The starting design, a 63-residue minibinder, lay against a bacterial polymer-forming cytoskeletal protein, with its third and fourth strands paired backbone to backbone with strands of that target.

Target sequence: MSEGNPKGNLFVGAGVTANGTMTAPGLIVIDGAVDGVLNASAIDITRNGIVKGETTATNIRVAGQLMNTSTAHQSLLIEATGEVTGDITYGDLEIQKGGNISGTIISTPPKR

Starting binder sequence: SDFRFEKGDSVLYLRIRDDRLRLRNNGSTLSVTHADDEIFVTLDGERYRIRLVDGEWEAEVLP

Backbone model:
């Protein structure tokens, strides 16, 4: 009987609404709606994704909506359809044509 | 193109490369919208527009 390797990933699909604390050592992909706490190495909020609450990762990519409190220890990338609002802390911030960020925002040096 | 915006103690550095914006700031109420050939910035209530004019990005203060 073979054991599968845990991927350490989480996917919240379109039409799903999730509340609570979600932690993954790898990638969290949000294509649905989340209200709560997200912690991961990377978080990808797709065009359909809507996240509010507390989001923390090393790298965050946003094509949907990210609200309330966000921390990207290294990179925050806001894609063409992305909107990031609220209290935001980032290491590096990149905004593609079409992206938007608004709120109380601070950069800090990326961690080594 | 590199830009530096200031209001009081708030500072925003904004770098434009290949229609991508890279930013660094020191904690402020900030809004950045990147649309078409324009970038709108609000830094602690002070409003700016950055436009692509004849191949060059130029910044101006809005009233």
């Amino acid at each position: 009987m073979s054991e599968g390797n845990p991927k350490g990933n989480l996917f919240v699909g379109a039409g799903v609404t999730a509340n609570g604390t979600m932690t993954a050592p790898g990638l969290i992909v949000i294509d649905g709606a989340v209200d709560g706490v997200l912690n991961a190495s990377a978080i990808d909020i797709t065009r359909n994704g809507i996240v509010k609450g507390e989001t923390t990762a090393t790298n965050i990519r946003v094509a949907g909506q990210l609200m309330n409190t966000s921390t990207a220890h290294q990179s925050l990338l806001i894609e063409a359809t992305g909107e990031v609002t609220g209290d935001i802390t980032y290491g590096d911030l990149e905004i593609q044509k079409g992206g938007n960020i608004s709120g109380t925002i601070i950069s800090t040096p990326p961690k080594r | 193109s590199d830009f530096r915006f200031e209001k009081g103690d708030s500072v925003l550095y904004l770098r434009i490369r290949d229609d991508r914006l890279r930013l660094r700031n020191n904690g402020s109420t900030l809004s950045v919208t990147h649309a078409d050939d324009e970038i709108f910035v609000t830094l602690d209530g002070e409003r700016y527009r950055i436009r692509l004019v004849d191949g060059e990005w130029e910044a101006e203060v809005l009233p």

All structures and binding effects described here came from prediction, not measurement.

Binder strand 3, from Arg20 to Asn25, ran along the target's Tyr90 to Ile95, while strand 4, from Ser28 to His34, followed the target from Ile105 back to Gln96. Throughout, residues numbered 90 and above are the target's, and lower numbers are the binder's. Each round altered the best design so far, the incumbent.

Round 1 tried H34T/D36E. His34 had rested on the target's Gln96 and Lys97 and paired with the backbone of Gly98 and Gly99; Asp36, in a loop, had grazed Lys97. Together the changes were predicted to strengthen binding, and both were kept. Thr34 hydrogen-bonded to the backbone of both glycines and, through its own backbone, to Asn100, while Glu36 still only grazed Lys97. Leu21 lost its packing on Ile95, and Thr33 its bond to Asn100. The threonine's bonds may have helped, but neither change was tested alone.

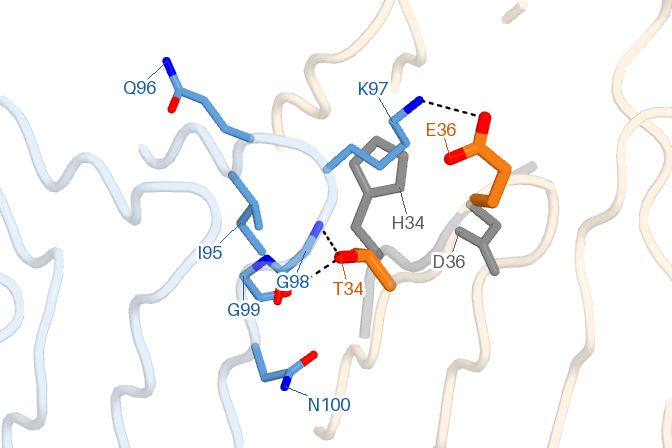
H34T/D36E beside target residues Ile95 to Asn100, with old side chains gray, new ones orange and target residues blue. Dashes in these pictures mark polar contacts in a single prediction; the text counts only contacts that most of the models share.

Round 2 made S28V at the start of strand 4, where serine had paired with the backbone of target Ile105. Predicted binding dropped sharply, and serine stayed. Valine preserved the pairing, and Asn25 and Glu36 even gained contacts, so the interface offered no explanation. A branched, nonpolar side chain may have suited the adjoining turn poorly.

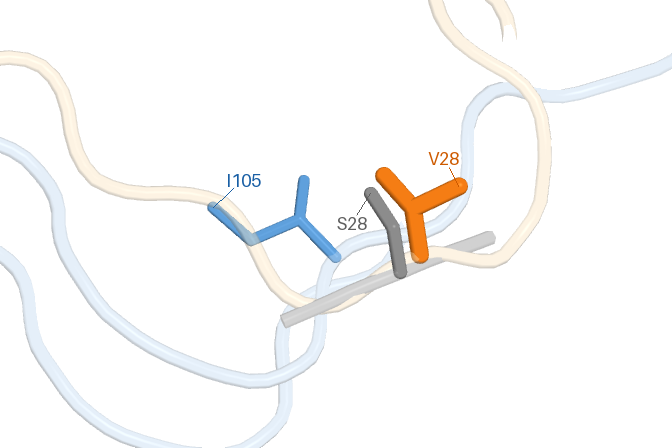
S28V beside target Ile105.

Round 3 introduced T29Q at the next position, where threonine had scarcely reached the target's Gly103 and Thr104. Versus the incumbent, the variant was predicted to be the stronger binder, and it took over. Gln29 hydrogen-bonded to Thr104, probably because its longer side chain carried a polar group far enough to meet the neighbouring strand.

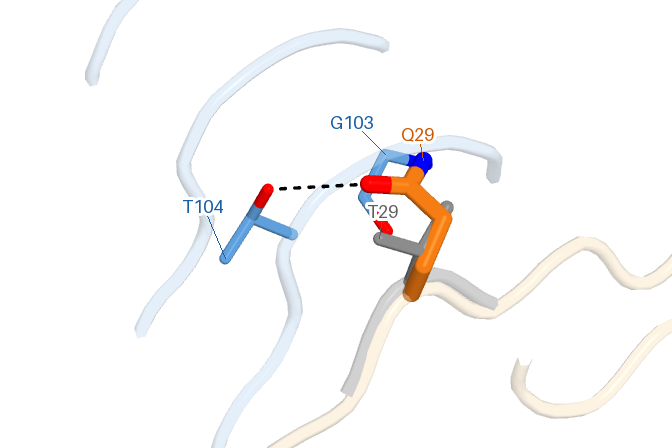
T29Q with target Gly103 and Thr104.

Round 4 tested N25S at the end of strand 3. Asn25 had lain against target Ile105 and used both side chain and backbone in hydrogen bonds to Tyr90, Ile105 and Ser107. The computed verdict was greatly reduced binding, and the change was discarded. Serine merely brushed Tyr90 and Thr108. Shorter and lacking the amide, it apparently could not bridge the two target strands.

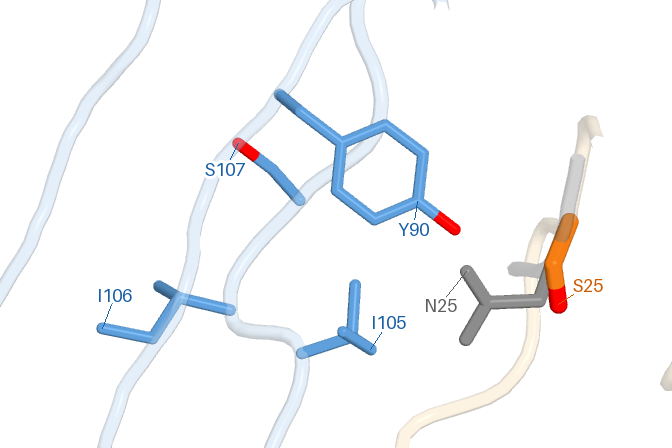
N25S among target Tyr90, Ile105, Ile106 and Ser107.

Round 5 made L23F in mid-strand 3, where leucine had paired with the backbone of target Leu93 and nestled against Leu93 and Ile95. According to the prediction, this made the binder far worse at holding the target, so leucine remained. Phenylalanine kept the same contacts, leaving the loss unexplained, though its rigid ring may have fitted this aliphatic surface less comfortably.

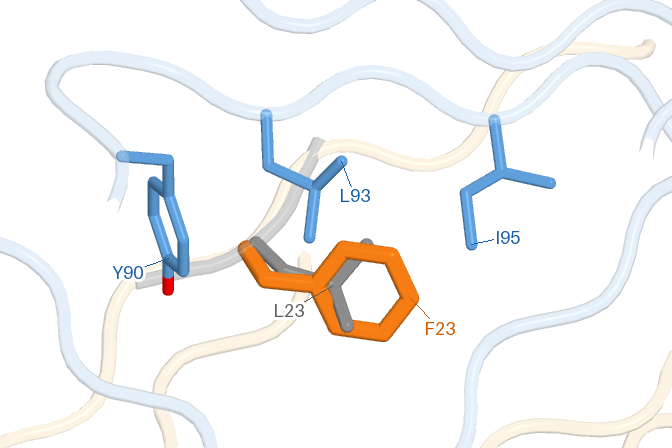
L23F with target Tyr90, Leu93 and Ile95.

Round 6 combined N25S/E56Q. Asn25 had linked the target's Tyr90, Ile105 and Ser107, whereas Glu56, on strand 7, had no lasting contact with the target. The pair was predicted to weaken binding greatly and was dropped. Ser25 retained only a bond from its backbone to Ser107, and Gln56 found no steady partner. Since N25S alone had fared similarly, losing the asparagine was probably cause enough.

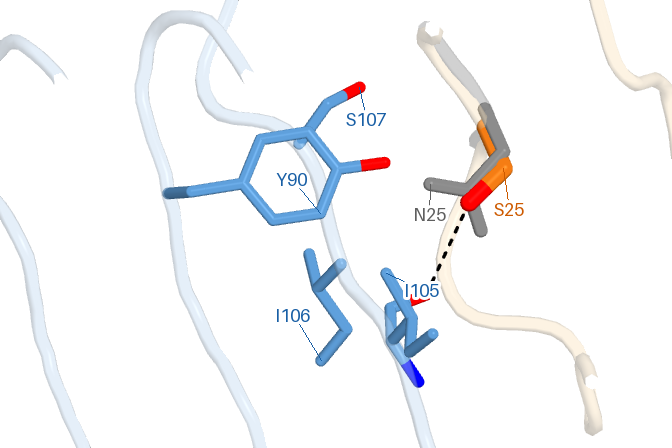
N25S beside target Tyr90 and Ile105 to Ser107.

Round 7 tried S28M, again replacing the serine paired with target Ile105. Modelled binding fell steeply, and the incumbent stood. Methionine kept the pairing, but Asn25 lost its hold on Ile105 and traded its backbone bond to Tyr90 for packing. Taken with valine, this suggested that the turn needed a small or polar residue here.

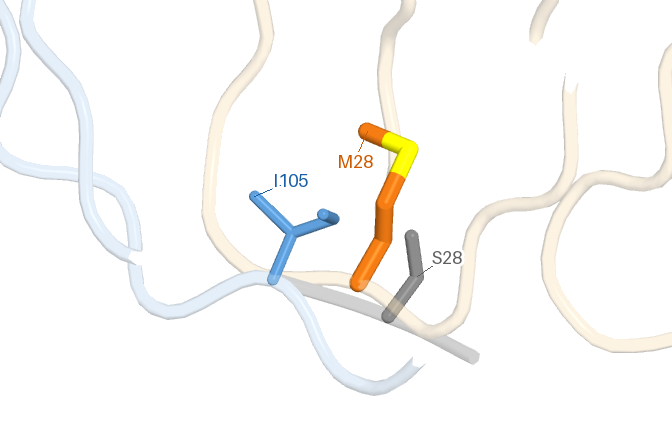
S28M beside target Ile105.

Round 8 made R24K on strand 3, where arginine, in this comparison, had only skimmed the target's Tyr90, Gly91 and Ser107. The variant was expected to bind about as well as the incumbent and was not adopted. Lysine bonded to the Gly91 backbone and formed a salt bridge with Asp92. Arginine had done the same in the starting design, so either cation seemed able to serve.

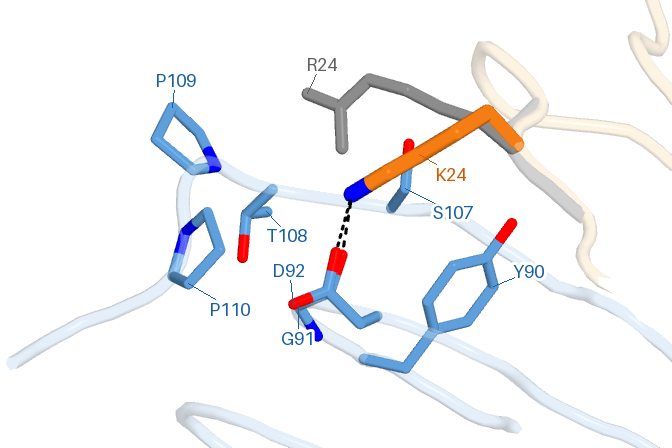
R24K with target Tyr90 to Asp92 and Ser107 to Pro110.

Round 9 tested S31G, removing a strand 4 side chain that had leaned on target Ser102. The predicted result was reduced binding, and serine was retained. Glycine made only glancing contact with Ile101 and Ser102, while Asn25 gained packing on Tyr90 but lost its Ile105 packing and Ser107 pairing. Glycine's flexibility may have loosened the strand, compounding the lost contact.

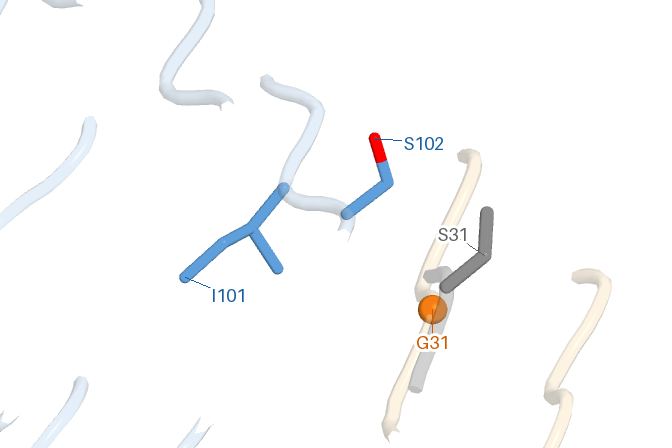
S31G beside target Ile101 and Ser102.

Round 10 introduced V32I, where valine had packed against the target's Ile95 and Ile101 and paired with the latter's backbone. By the prediction, the binder held the target about as well as before, and valine stayed. Isoleucine reproduced those contacts; this hydrophobic patch seemed to accept an extra carbon without rewarding it.

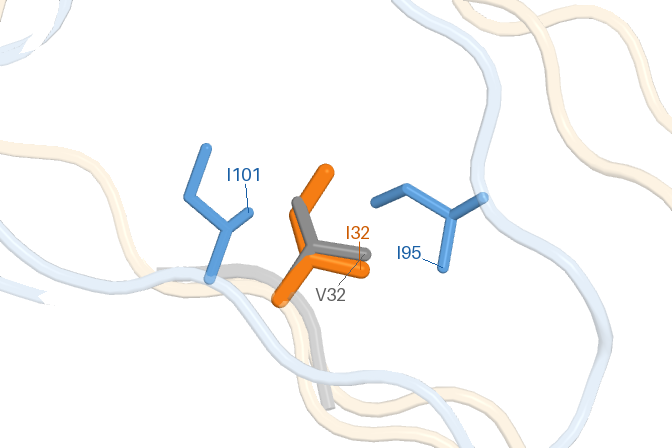
V32I with target Ile95 and Ile101.

Round 11 made R22F on strand 3, where arginine had lain against target Glu94 and formed a salt bridge with it. The change was predicted to leave binding essentially unchanged and was not kept. Phenylalanine still packed against Glu94, suggesting that the salt bridge was dispensable.

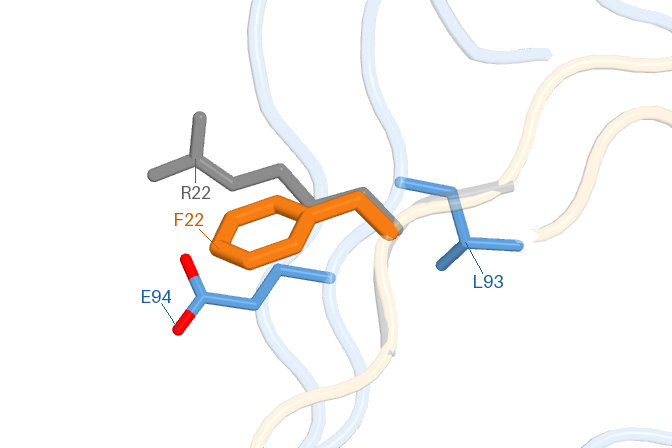
R22F beside target Leu93 and Glu94.

Round 12 altered both strands with L23N/Q29L. Leu23 had sat against the target's Leu93 and Ile95, and Gln29 had bonded to Thr104. Computed binding dropped heavily, and both changes were rejected. The binder could not be placed reliably, so no new contacts could be assigned. A polar group facing hydrophobic residues and the loss of a hydrogen-bonding amide were both plausible costs, but this round could not separate them.

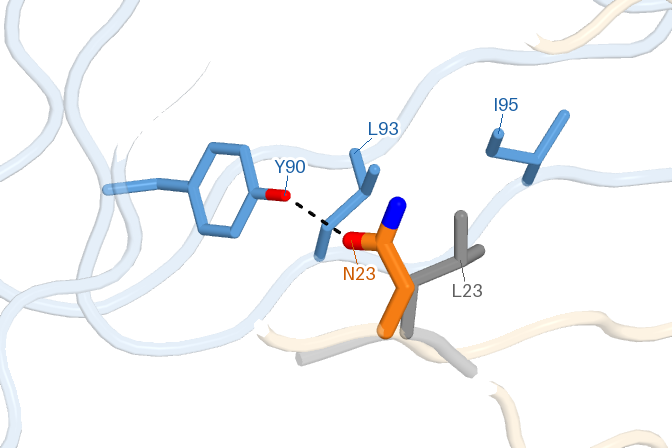
L23N with target Tyr90, Leu93 and Ile95.

Round 13 tried L30G on strand 4, where leucine had paired with the backbone of target Gly103 and packed against Ile105. Against the incumbent, the variant was predicted to be much the weaker binder and was set aside. The pairing survived but the packing vanished, implying that backbone bonds alone were insufficient here.

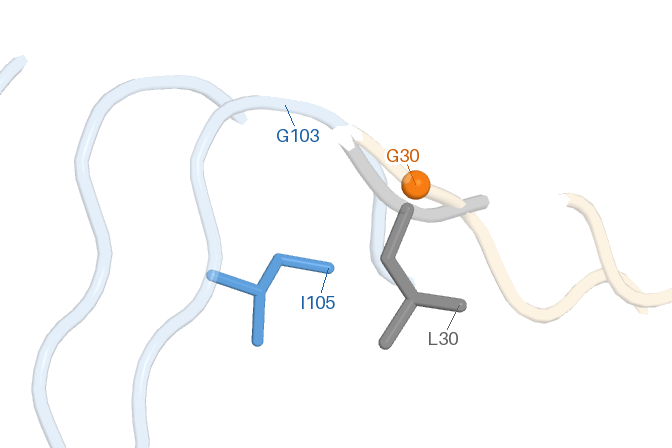
L30G beside target Gly103 and Ile105.

Round 14 combined L21V/L30F. Leu21 had paired with the backbone of target Ile95, and Leu30 had engaged Gly103 and Ile105. The modelled verdict was greatly reduced binding, so both leucines stayed. Val21 kept its pairing; Phe30 touched Tyr90 and Ile105 but lost the Gly103 bond. Asn25 also lost its Ile105 packing and Ser107 pairing, and Gln29 its bond to Thr104. The ring may have wedged the strands apart, although valine could have shared the blame.

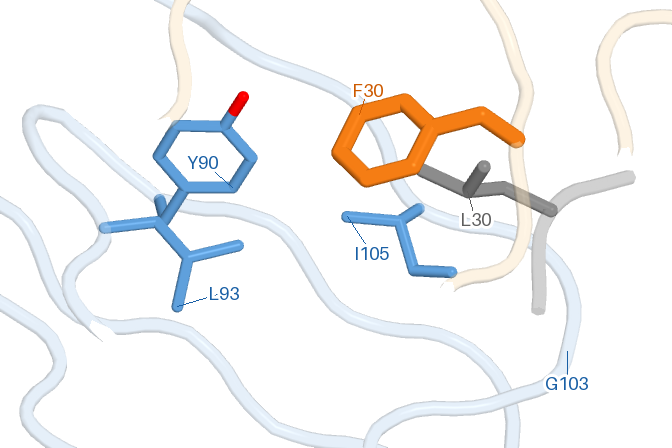
L30F among target Tyr90, Leu93, Gly103 and Ile105.

Round 15 made E36P in the loop, where glutamate had lightly touched target Lys97. According to the prediction, the binder was no better or worse at holding the target, and glutamate remained. Proline's backbone accepted a hydrogen bond from Lys97, but side-chain identity seemed to matter little at this edge.

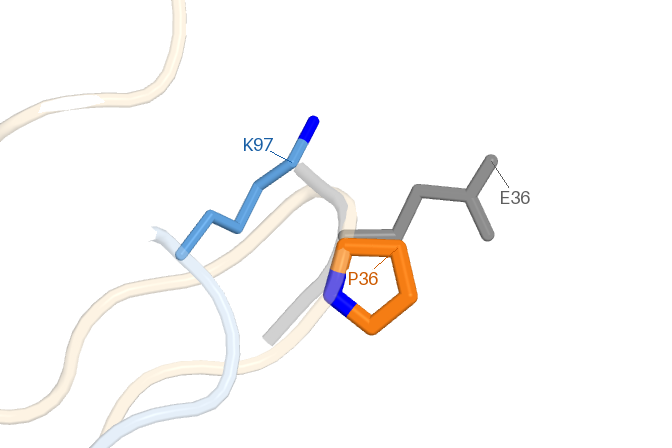
E36P beside target Lys97.

Round 16 tested T34R at the end of strand 4, where threonine had bonded to the target's Gly98, Gly99 and Asn100. The change was predicted to strengthen binding and entered the incumbent. Arg34 paired with both glycines, bonded to the Ile95 backbone and lay along Ile95, Gln96 and Lys97. Val32 and Thr33 gained bonds to Asn100, while Asp19 lost its backbone pairing with Lys97. Arginine's length probably let it cover the target's turn while its tip reached a backbone carbonyl.

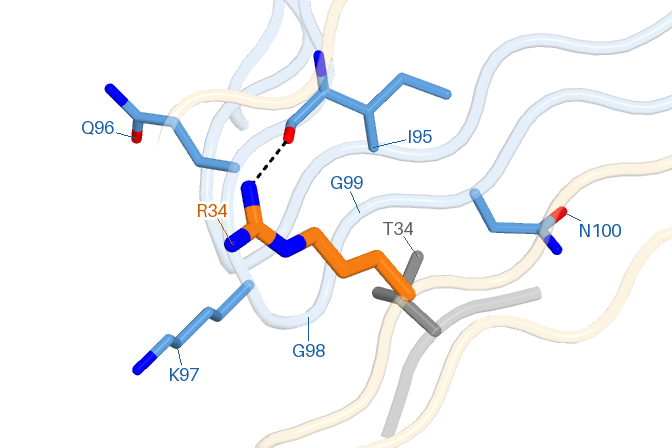
T34R with target Ile95 to Asn100.

Round 17 introduced L23Q, replacing the leucine that rested on the target's Leu93 and Ile95. Predicted binding fell sharply, and leucine was retained. No dependable bound arrangement emerged. With the phenylalanine and asparagine variants, this suggested that the site required both hydrophobicity and a leucine-like shape.

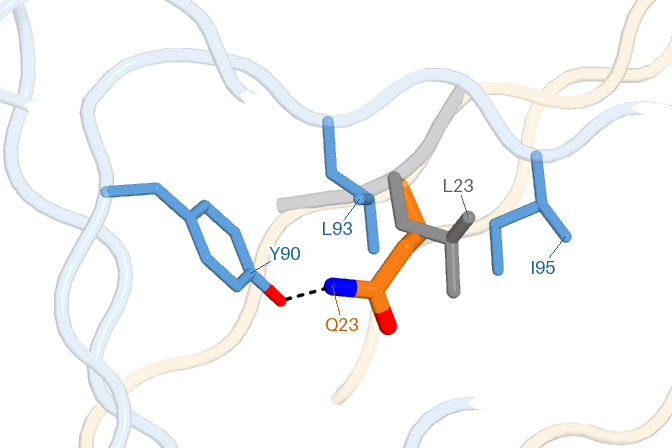
L23Q with target Tyr90, Leu93 and Ile95.

Round 18 made R22E, reversing the charge of the arginine lying against target Glu94. The variant was computed to be a far weaker binder than the incumbent and was discarded. Its placement was too uncertain to yield contacts. Because neutral phenylalanine had been tolerated, repulsion from Glu94 was a likelier cause than the missing positive charge.

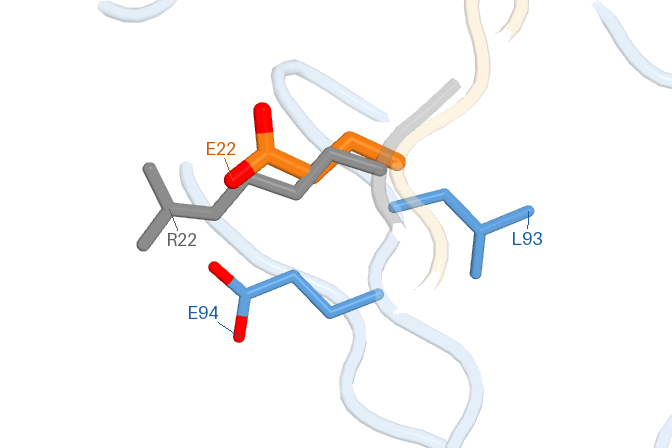
R22E beside target Leu93 and Glu94.

Round 19 tried G27N in the loop between strands 3 and 4, where glycine had hardly met the target's Ile105 and Ile106. The predicted verdict was roughly unchanged binding, and glycine stayed. Asparagine packed against Ile106, a gain perhaps too peripheral to matter.

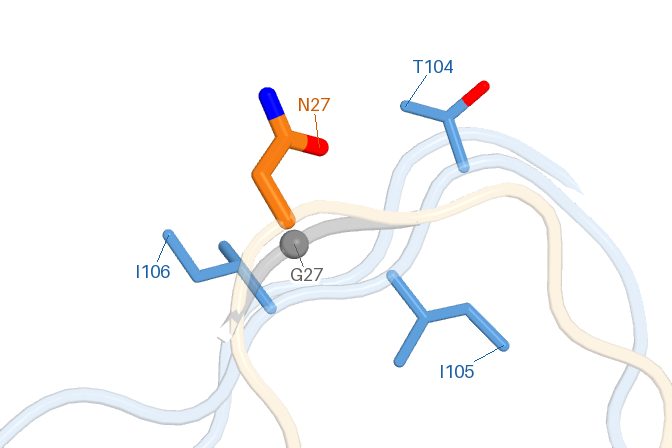
G27N with target Thr104, Ile105 and Ile106.

The best design overall was the incumbent from round 16, carrying T29Q/H34R/D36E relative to the start. It was predicted to bind far better than the starting design, with a confidently modelled interface in which Asp19 and Glu36 both formed salt bridges with target Lys97.

Final binder sequence: SDFRFEKGDSVLYLRIRDDRLRLRNNGSQLSVTRAEDEIFVTLDGERYRIRLVDGEWEAEVLP

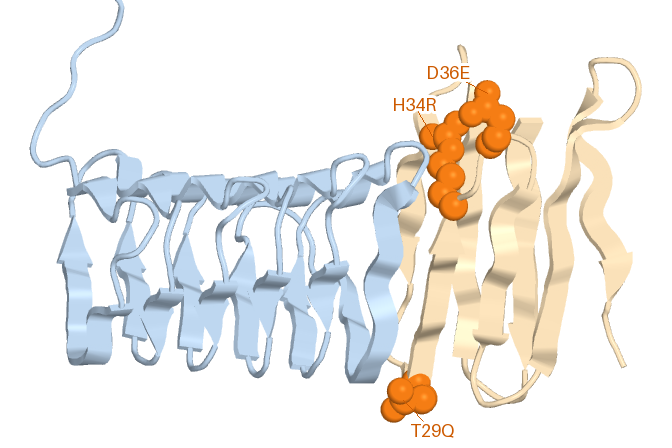
The whole final complex, with the target pale blue, the binder pale orange and side chains that differ from the start as orange spheres.

Against this target, the predictions favored two backbone-paired strands with aliphatic side chains at their centre: Leu23 against the target's Leu93 and Ile95, Leu30 against Ile105, and valine or isoleucine at position 32 against Ile95 and Ile101. Around these they favored polar residues with sufficient reach, namely Asn25 bridging the target's strands, Gln29 meeting Thr104 and Arg34 covering the turn after Ile95, together with serines at 28 and 31. Positions 24, 27 and 36 tolerated the alternatives tried. The predictions disfavored an acid at 22, a polar or aromatic residue at 23, shortening Asn25 to serine, larger nonpolar residues at 28, glycine at 30 or 31, and possibly an aromatic ring at 30.